# Mutations at the interface between an antibody Fv and a tetratricopeptide repeat protein

The target was a tetratricopeptide repeat protein from the spotted fever group, possibly a single domain of it.

Target sequence: MFNKQPESVANDFEKELAECDKTIKQNPSDADSYIGYGFRLRILGLRFPEKYELALEAYNKAIEFNPNDAKAYFYKGLALDALQEYEEAI

Starting Fv, numbered sequentially along each chain: VH: QVHLQQSGAELLRPGTSVKMSCKASGYSIDNAYIGWTKQRPGHGLEWIGDILPGYGLINYNEKFKGKATLTADKSSSTAYMQFSSLTSEDSAIYYCAREALKEYSNEITDYWGQGTSVTVSS VL: DIILTQDELSNPVTSGESVSISCRSSKSLVNKKYKARLNWFLQRPGQSPQLLIYLNSKRASGVSDRFSGSGSGTDFTLEISRVKAEDVGVYYCQQNNEIPDTFGGGTKLEIK

Co-folded model of the target and the binder:
Amino acid sequence: MFNKQPESVANDFEKELAECDKTIKQNPSDADSYIGYGFRLRILGLRFPEKYELALEAYNKAIEFNPNDAKAYFYKGLALDALQEYEEAI
Amino acid sequence: QVHLQQSGAELLRPGTSVKMSCKASGYSIDNAYIGWTKQRPGHGLEWIGDILPGYGLINYNEKFKGKATLTADKSSSTAYMQFSSLTSEDSAIYYCAREALKEYSNEITDYWGQGTSVTVSS
Amino acid sequence: DIILTQDELSNPVTSGESVSISCRSSKSLVNKKYKARLNWFLQRPGQSPQLLIYLNSKRASGVSDRFSGSGSGTDFTLEISRVKAEDVGVYYCQQNNEIPDTFGGGTKLEIK
Repeated sequence: MFNKQPESVANDFEKELAECDKTIKQNPSDADSYIGYGFRLRILGLRFPEKYELALEAYNKAIEFNPNDAKAYFYKGLALDALQEYEEAI
Repeated sequence: QVHLQQSGAELLRPGTSVKMSCKASGYSIDNAYIGWTKQRPGHGLEWIGDILPGYGLINYNEKFKGKATLTADKSSSTAYMQFSSLTSEDSAIYYCAREALKEYSNEITDYWGQGTSVTVSS
Repeated sequence: DIILTQDELSNPVTSGESVSISCRSSKSLVNKKYKARLNWFLQRPGQSPQLLIYLNSKRASGVSDRFSGSGSGTDFTLEISRVKAEDVGVYYCQQNNEIPDTFGGGTKLEIK
């Protein structure tokens, strides 16, 4: 028995990440692109807490490419604080 | 001030469709999850799904896949939910809710609309 | 789906008492190294639900410190100290640890 119901045209989580990756591939050394990616990962973290770890990695990349950008350090601090709120105590 | 205004009460016949709206004022919906919840007397609260409009991400409760369709219009800051093939089991109050990060913090904001009453008459 | 079970309270409750509301999950809510994402809502008569507690124990903005959440794994508790008339309503636990999000059946609080 085969069901041919049309699939939803709505985007899923993997499509959203693919669009973010496309932006980074086009501008691999652009710190602001990594800050944008980090913010998107923090929003996804509201549903998927592991994304906060990837957000931290994105902000570290932003700092690597522009070490004087106060925005990147501020958002890195927010990602670290969120990880402390989500992680199980040892 | 964040406010979610839902569309008015609906009285519908079985087998028809309804599309209800949830308009956000005072902010964009691009960076917020807009969730939808069904409440029937005696059945508590039932999550239908959510949408992250800025990213096109939609999550459905499998029970409502094919029944509910979540969409959003970013230019009007309005989220929509459409129900198809209505039955009396669809008679309920439907809430939209916004979950987002407060600007420049990790604080979660969670605001609910006033609800839309749907009645499906036999 | 994760089933959340809430017990009924003795009804009604005396003003000024403390009350505990339980929520039991059919499955552990621990996701690898992350805390349980268990939330508590109050729905007052004729109103929309209001978030009280998120991430098991964090109070939402503007929520009285009379409310506290605790528990882990499968057993969770909402504590309400010095119960007031404004606390009347139905309390729901909710998990958003895995899709679909689910709610408990609700626990009605009334004051005599």

All structures and binding outcomes described here came from computation rather than measurement.

## The heavy-chain loops and light CDR1

The first mutant combined heavy Tyr55Phe and Tyr104Phe with light Lys32Asp and Arg37Phe. In the starting template, heavy Tyr55 lay against target Glu16 and Arg40, and heavy Tyr104 against target Phe74. Light Arg37 hydrogen-bonded to the target backbone at Leu46 and Arg47, while light Lys32 had no lasting contact. Predicted affinity was lower. The Fv shifted, with heavy Phe55 meeting target Phe13, Phe39 and Ile43, and light Phe37 meeting target Pro49 and Tyr86. Losing the arginine's hydrogen bonds may have outweighed this new packing.

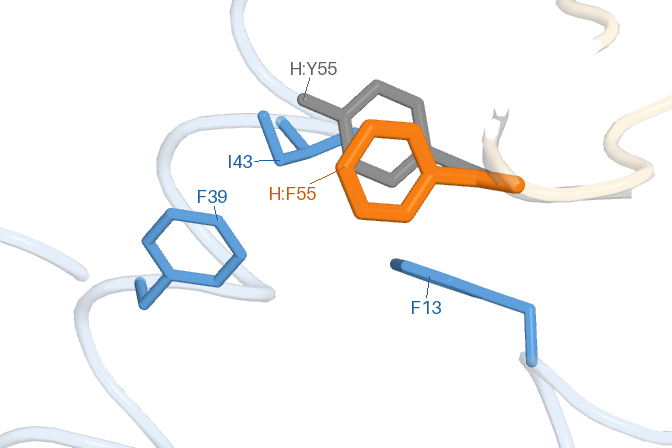
Heavy Tyr55Phe near target Phe13, Phe39 and Ile43, with the old binder superposed on the new pose, the old side chain gray, the new one orange and target residues blue. Here and below, any dashes link polar atoms that lie close in one sampled model; only those that persist from model to model count as bonds in the text.

The next mutant carried heavy Asp50Asn, Tyr55Phe, Ile58Val and Leu101Ile. Heavy Asp50 formed a salt bridge with target Arg47, heavy Leu101 rested on target Arg42, Ile43 and Leu46, and heavy Ile58 had no stable partner. The mutant scored far below the template and could not be placed reliably on the target. Neutralizing the partner of target Arg47 was a plausible, though untested, cause.

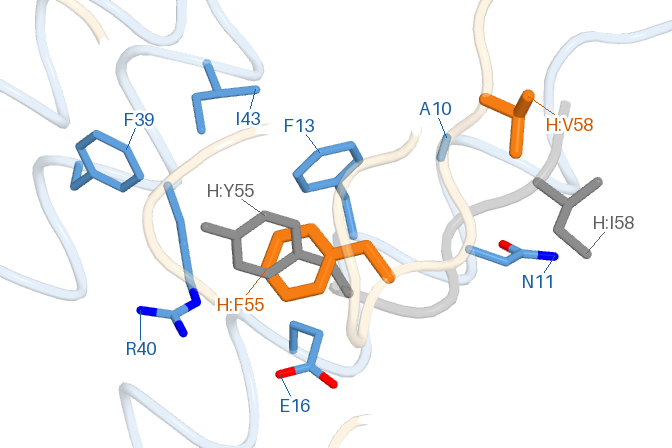
Heavy Tyr55Phe and Ile58Val, with target residues including Phe13, Glu16, Phe39, Arg40 and Ile43.

Heavy Glu99Phe replaced an acid that only grazed target Leu46. This mutant was a better predicted binder and became the template. The phenylalanine made no lasting target contact, so any benefit was probably indirect, perhaps through the shape of heavy CDR3. Heavy Leu101 now also reached target Phe39, although some contacts elsewhere were lost.

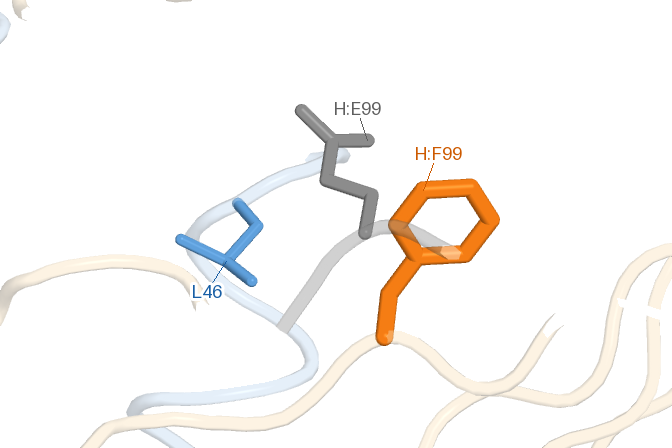
Heavy Glu99Phe beside target Leu46.

Heavy Tyr104Phe, made alone, removed the hydroxyl from a ring lying on target Phe74 and Tyr75. Predicted affinity was essentially unchanged, and the template was kept. Phenylalanine retained the same partners, suggesting that the hydroxyl contributed little.

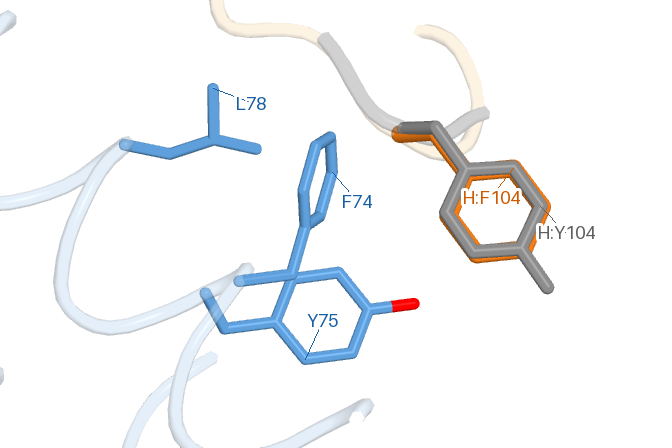
Heavy Tyr104Phe with target Phe74, Tyr75 and Leu78.

Heavy Tyr104Phe was then joined by heavy Tyr33Phe, heavy Ser105Thr and light Leu29Arg. Heavy Tyr33 packed against and hydrogen-bonded to target Arg47, heavy Ser105 bonded to target Arg42 through its backbone, and light Leu29 made no regular contact. The combination scored above the template and was carried forward whole. Heavy Phe33 spread across target Ile43, Leu44 and Arg47, heavy Thr105 kept the backbone bond, and light Arg29 formed a salt bridge with target Glu88. Either the broader nonpolar packing or the new charge pair could have accounted for the gain.

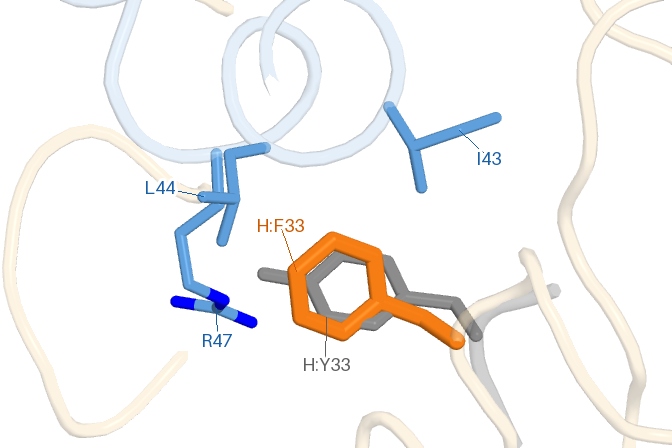
Heavy Tyr33Phe with target Ile43, Leu44 and Arg47, the old binder superposed on the new pose.

Light Lys33Arg altered a residue that paired with target Glu53 and made a backbone hydrogen bond with target Glu88. The mutant scored level with the template and was not adopted. Arginine preserved both interactions and added a salt bridge to target Glu87, so either base appeared adequate for this acidic patch.

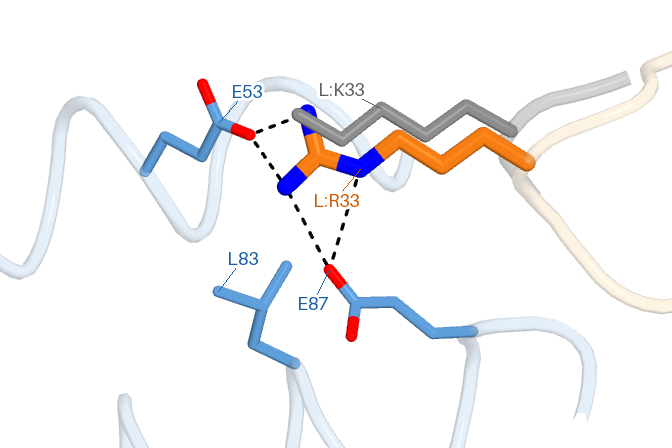
Light Lys33Arg with target Glu53, Leu83 and Glu87.

## Around the target helix bearing Arg40 and Arg47

Heavy Tyr55Leu was paired with heavy Ala100Ser. By now the tyrosine lay on target Cys20, Arg40 and Leu44, whereas the alanine had no consistent contact. Predicted affinity was higher, and this mutant took over as the template. Heavy Leu55 stayed against target Arg40 and Leu44, heavy Ser100 brushed target Phe39 and Ile43, and heavy Asn31 gained a hydrogen bond to target Arg40. The smaller leucine may have let the loops settle against the helix, but its effect could not be separated from the serine's.

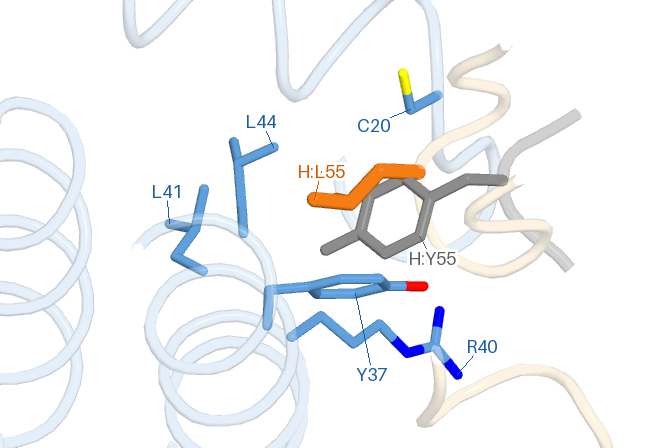
Heavy Tyr55Leu with target Cys20, Tyr37, Arg40, Leu41 and Leu44.

Heavy Asn31Leu and Ile108Pro came next. Besides its bond to target Arg40, the asparagine touched target Phe39, while the isoleucine covered target Leu46. The result was a much poorer predicted binder. Neither new residue held a contact, the Fv moved, and heavy Phe33, Leu52 and Leu55 all left target Leu44. Proline restricts the backbone and may have distorted heavy CDR3, although the lost hydrogen bond could also have contributed.

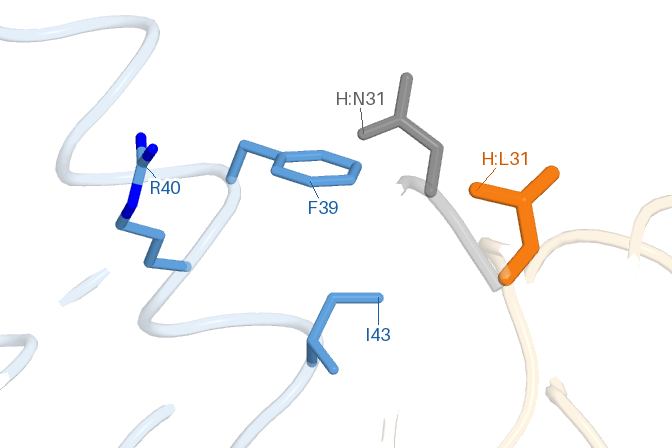
Heavy Asn31Leu with target Phe39, Arg40 and Ile43.

Another mutant combined heavy Asp30Glu, Phe33Lys, Asp50Asn and Phe99Tyr. Heavy Asp30 and Phe99 only skimmed target Arg40 and Ile43, respectively. Heavy Phe33 covered target Ile43, Leu44 and Arg47, and heavy Asp50 paired with that arginine. Predicted affinity was far lower, and no dependable binding mode emerged. Removing an acid and adding a base beside target Arg47 probably made that site repulsive, and lysine would also have suited the nonpolar patch poorly.

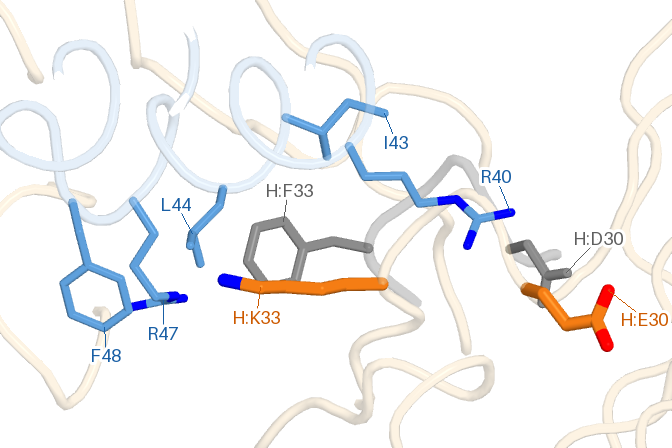
Heavy Phe33Lys and Asp30Glu, superposed on the earlier design's pose, with target Arg40, Ile43, Leu44, Arg47 and Phe48.

Heavy Gly54Ser and Phe104Ala were made together with light Arg37Ser and Asn96Asp. The backbone of heavy Gly54 bonded to target Arg40, and heavy Phe104 lay on target Phe74 and Tyr75. Light Arg37 bonded to the backbone of target Arg47 and packed against target Pro49 and Tyr86, while light Asn96 grazed target Leu46 and Arg47. This mutant scored below the template. Light Ser37 lost contact, the other new residues touched only lightly, and heavy Asn31 no longer bonded to target Arg40. The decline probably reflected these losses together.

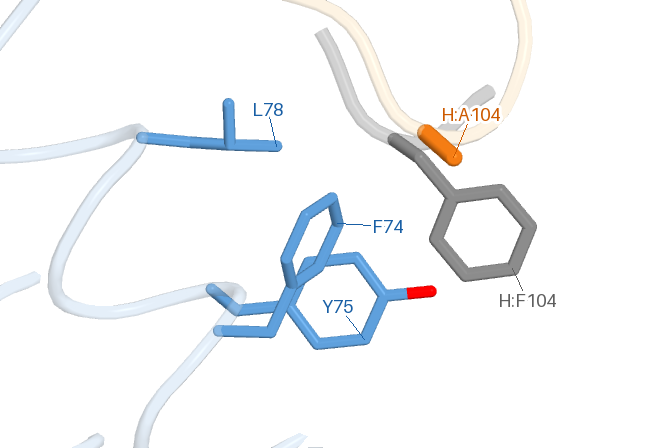
Heavy Phe104Ala with target Phe74, Tyr75 and Leu78, the old binder superposed on the new pose.

Heavy Leu101Ile was tested alone, at a position contacting target Phe39, Arg42, Ile43 and Leu46. It left predicted affinity about the same and was not retained. Isoleucine kept those partners, so the site seemed to accept either branching pattern, and this mutation was unlikely to explain the earlier decline of the mutant containing it.

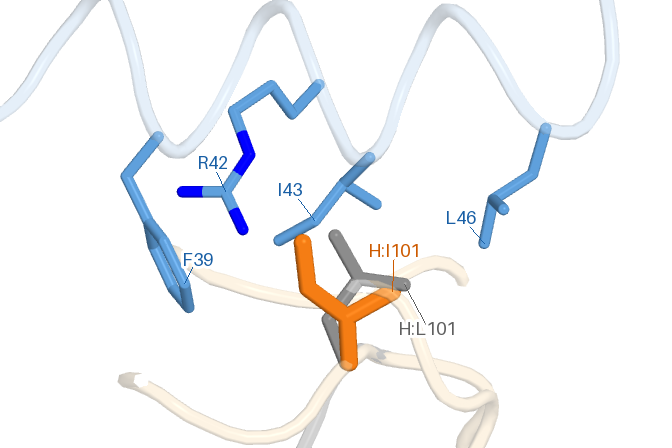
Heavy Leu101Ile with target Phe39, Arg42, Ile43 and Leu46.

Heavy Asp30Trp put a large ring where the acid had just reached target Arg40. The mutant scored on a par with the template, which stayed. Tryptophan made equally little contact, as would be expected at the rim of an interface.

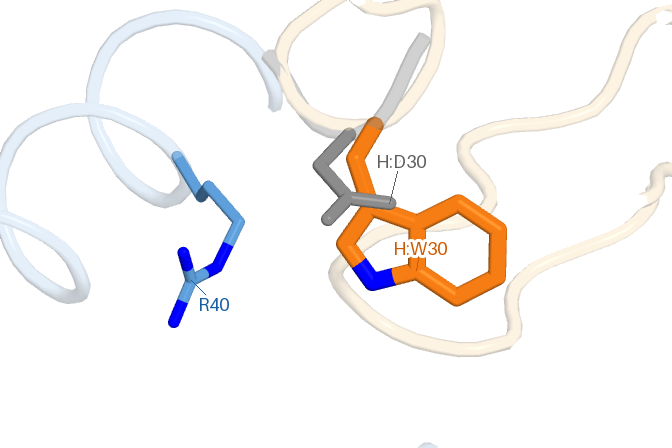
Heavy Asp30Trp beside target Arg40.

Heavy Leu52Tyr enlarged a side chain resting on target Leu44. This was neither a better nor a poorer predicted binder, and it was set aside. Tyrosine extended the packing to target Arg40 and Ile43 and hydrogen-bonded to the backbone of the former. The contacts did not explain why this brought no gain.

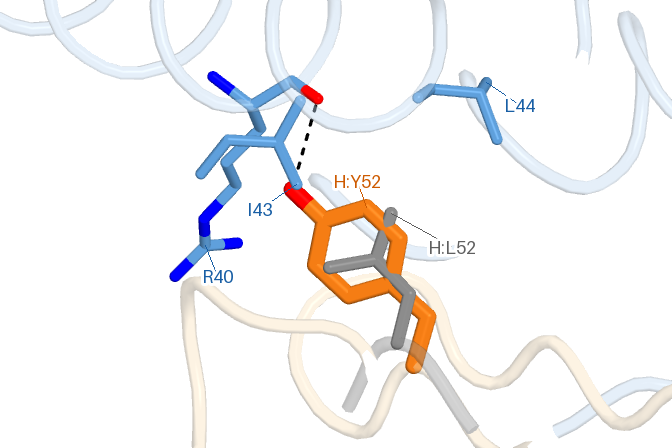
Heavy Leu52Tyr with target Arg40, Ile43 and Leu44.

## The target's C-terminal helices and the neighboring contacts

Heavy Asn106Leu replaced an amide that hydrogen-bonded to target Arg42 and to the backbone of target Leu78, against which it also packed. Predicted affinity was lower than the template's. Leucine touched target Leu78, Asp81 and Ala82 but could make neither bond. Because this was the sole mutation, it gave good reason to infer that polar bonding mattered more here than nonpolar contact.

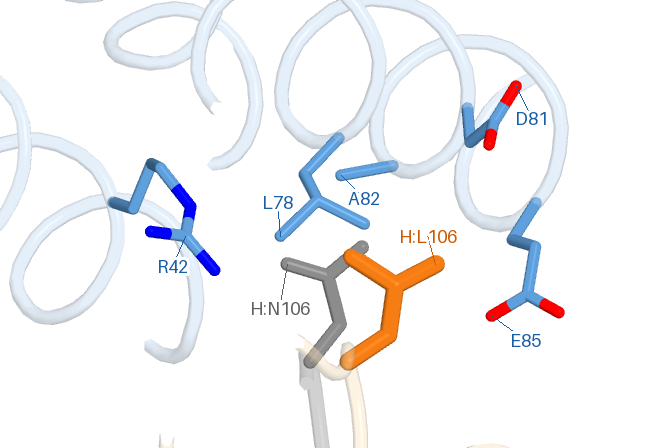
Heavy Asn106Leu with target Arg42, Leu78, Asp81, Ala82 and Glu85.

Heavy Phe104Trp and Thr105Asp were combined with light Lys35Phe and Leu55Thr. The heavy residues supplied the packing on target Phe74 and Tyr75 and the backbone bond to target Arg42. Light Lys35 bonded to the target backbone at Glu85 and Tyr86 and lay along Tyr86 to Glu88, while light Leu55 covered target Glu85 and Tyr86. The mutant was a poorer predicted binder. In a shifted pose, heavy Asp105 kept its bond, but heavy Trp104 made only glancing contact. Light Phe35 lost the bond to target Glu85, light Thr55 left target Tyr86, and light Arg29 parted from target Glu88. A looser hold on the acidic end of the target was one likely cause.

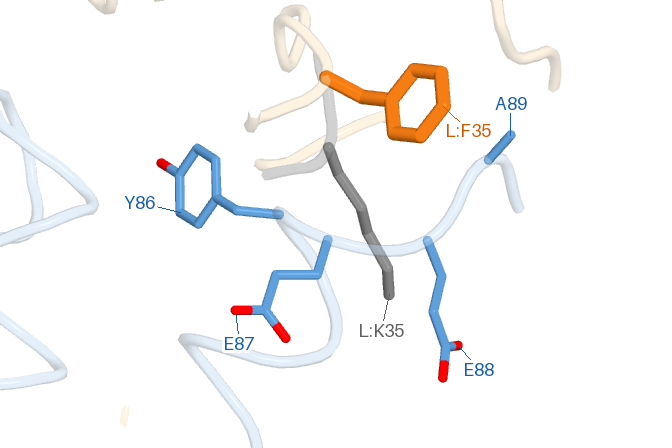
Light Lys35Phe with target Tyr86, Glu87, Glu88 and Ala89, the old binder superposed on the new pose.

Heavy Leu52Val shortened the side chain resting on target Leu44. Predicted affinity hardly changed, and the template was retained. Valine scarcely reached that residue. Together with the tyrosine mutant, this suggested that heavy position 52 contributed little at any of these sizes.

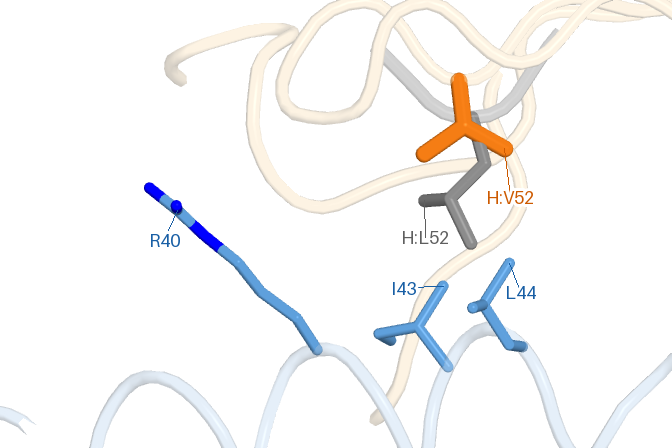
Heavy Leu52Val with target Arg40, Ile43 and Leu44.

Heavy Asn31Phe and Phe104Asn exchanged an amide at target Phe39 and Arg40 for a ring, and a ring at target Phe74 and Tyr75 for an amide. The pair scored about the same as the template and was not adopted. Heavy Phe31 packed against both former partners without the hydrogen bond, while heavy Asn104 touched target Phe74 and bonded to target Tyr75. Both sites may accept either chemistry, unless opposing effects cancelled.

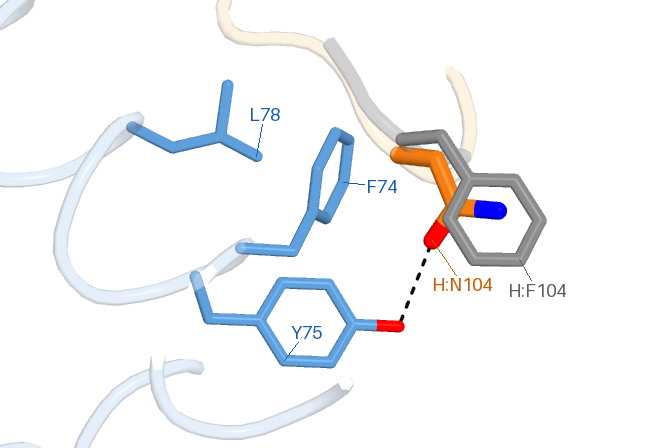
Heavy Phe104Asn with target Phe74, Tyr75 and Leu78.

## The interface as a whole

The best design carried heavy Tyr33Phe, Tyr55Leu, Glu99Phe, Ala100Ser, Tyr104Phe and Ser105Thr, together with light Leu29Arg. Its predicted affinity was far higher than that of the starting Fv, and its interface was modelled with confidence.

Final Fv: VH: QVHLQQSGAELLRPGTSVKMSCKASGYSIDNAFIGWTKQRPGHGLEWIGDILPGLGLINYNEKFKGKATLTADKSSSTAYMQFSSLTSEDSAIYYCARFSLKEFTNEITDYWGQGTSVTVSS VL: DIILTQDELSNPVTSGESVSISCRSSKSRVNKKYKARLNWFLQRPGQSPQLLIYLNSKRASGVSDRFSGSGSGTDFTLEISRVKAEDVGVYYCQQNNEIPDTFGGGTKLEIK

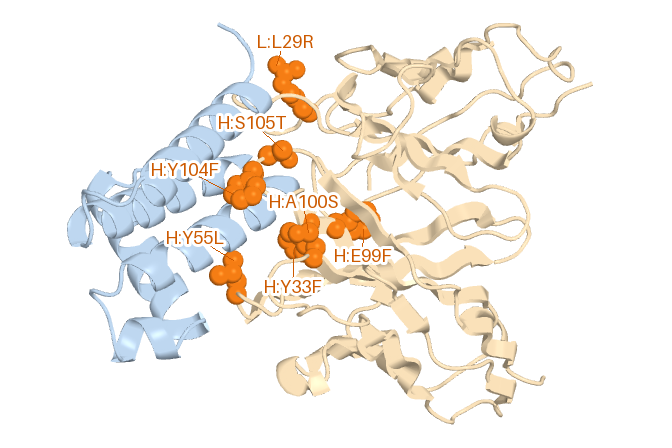
The final complex, with the target pale blue, the binder pale orange and side chains differing from the start shown as orange spheres.

The predictions favored nonpolar cover for target Phe39, Ile43, Leu44 and Leu46, supplied by heavy Phe33, Leu55, Ile108 and leucine or isoleucine at heavy 101. Phenylalanine was preferred to glutamate at heavy 99, apparently indirectly. The target's arginines were best met by polar partners: heavy Asp50 and light Asp101 for Arg47, heavy Asn106 and the backbone of heavy 105 for Arg42, and the backbone of heavy Gly54 for Arg40. The target's Glu53, Glu85 and Glu88 were matched by bases at light 33, 58 and 29, respectively, with light Lys35 and Arg37 bonding to the target backbone. Heavy 30 and 52 tolerated varied side chains, as perhaps did heavy 31 and 104.

The clearest change to avoid was leucine in place of heavy Asn106. On the less certain evidence of combined mutations, the predictions also disfavored neutralizing heavy Asp50, placing lysine at heavy 33 or proline at heavy 108, and removing light Lys35 or Arg37.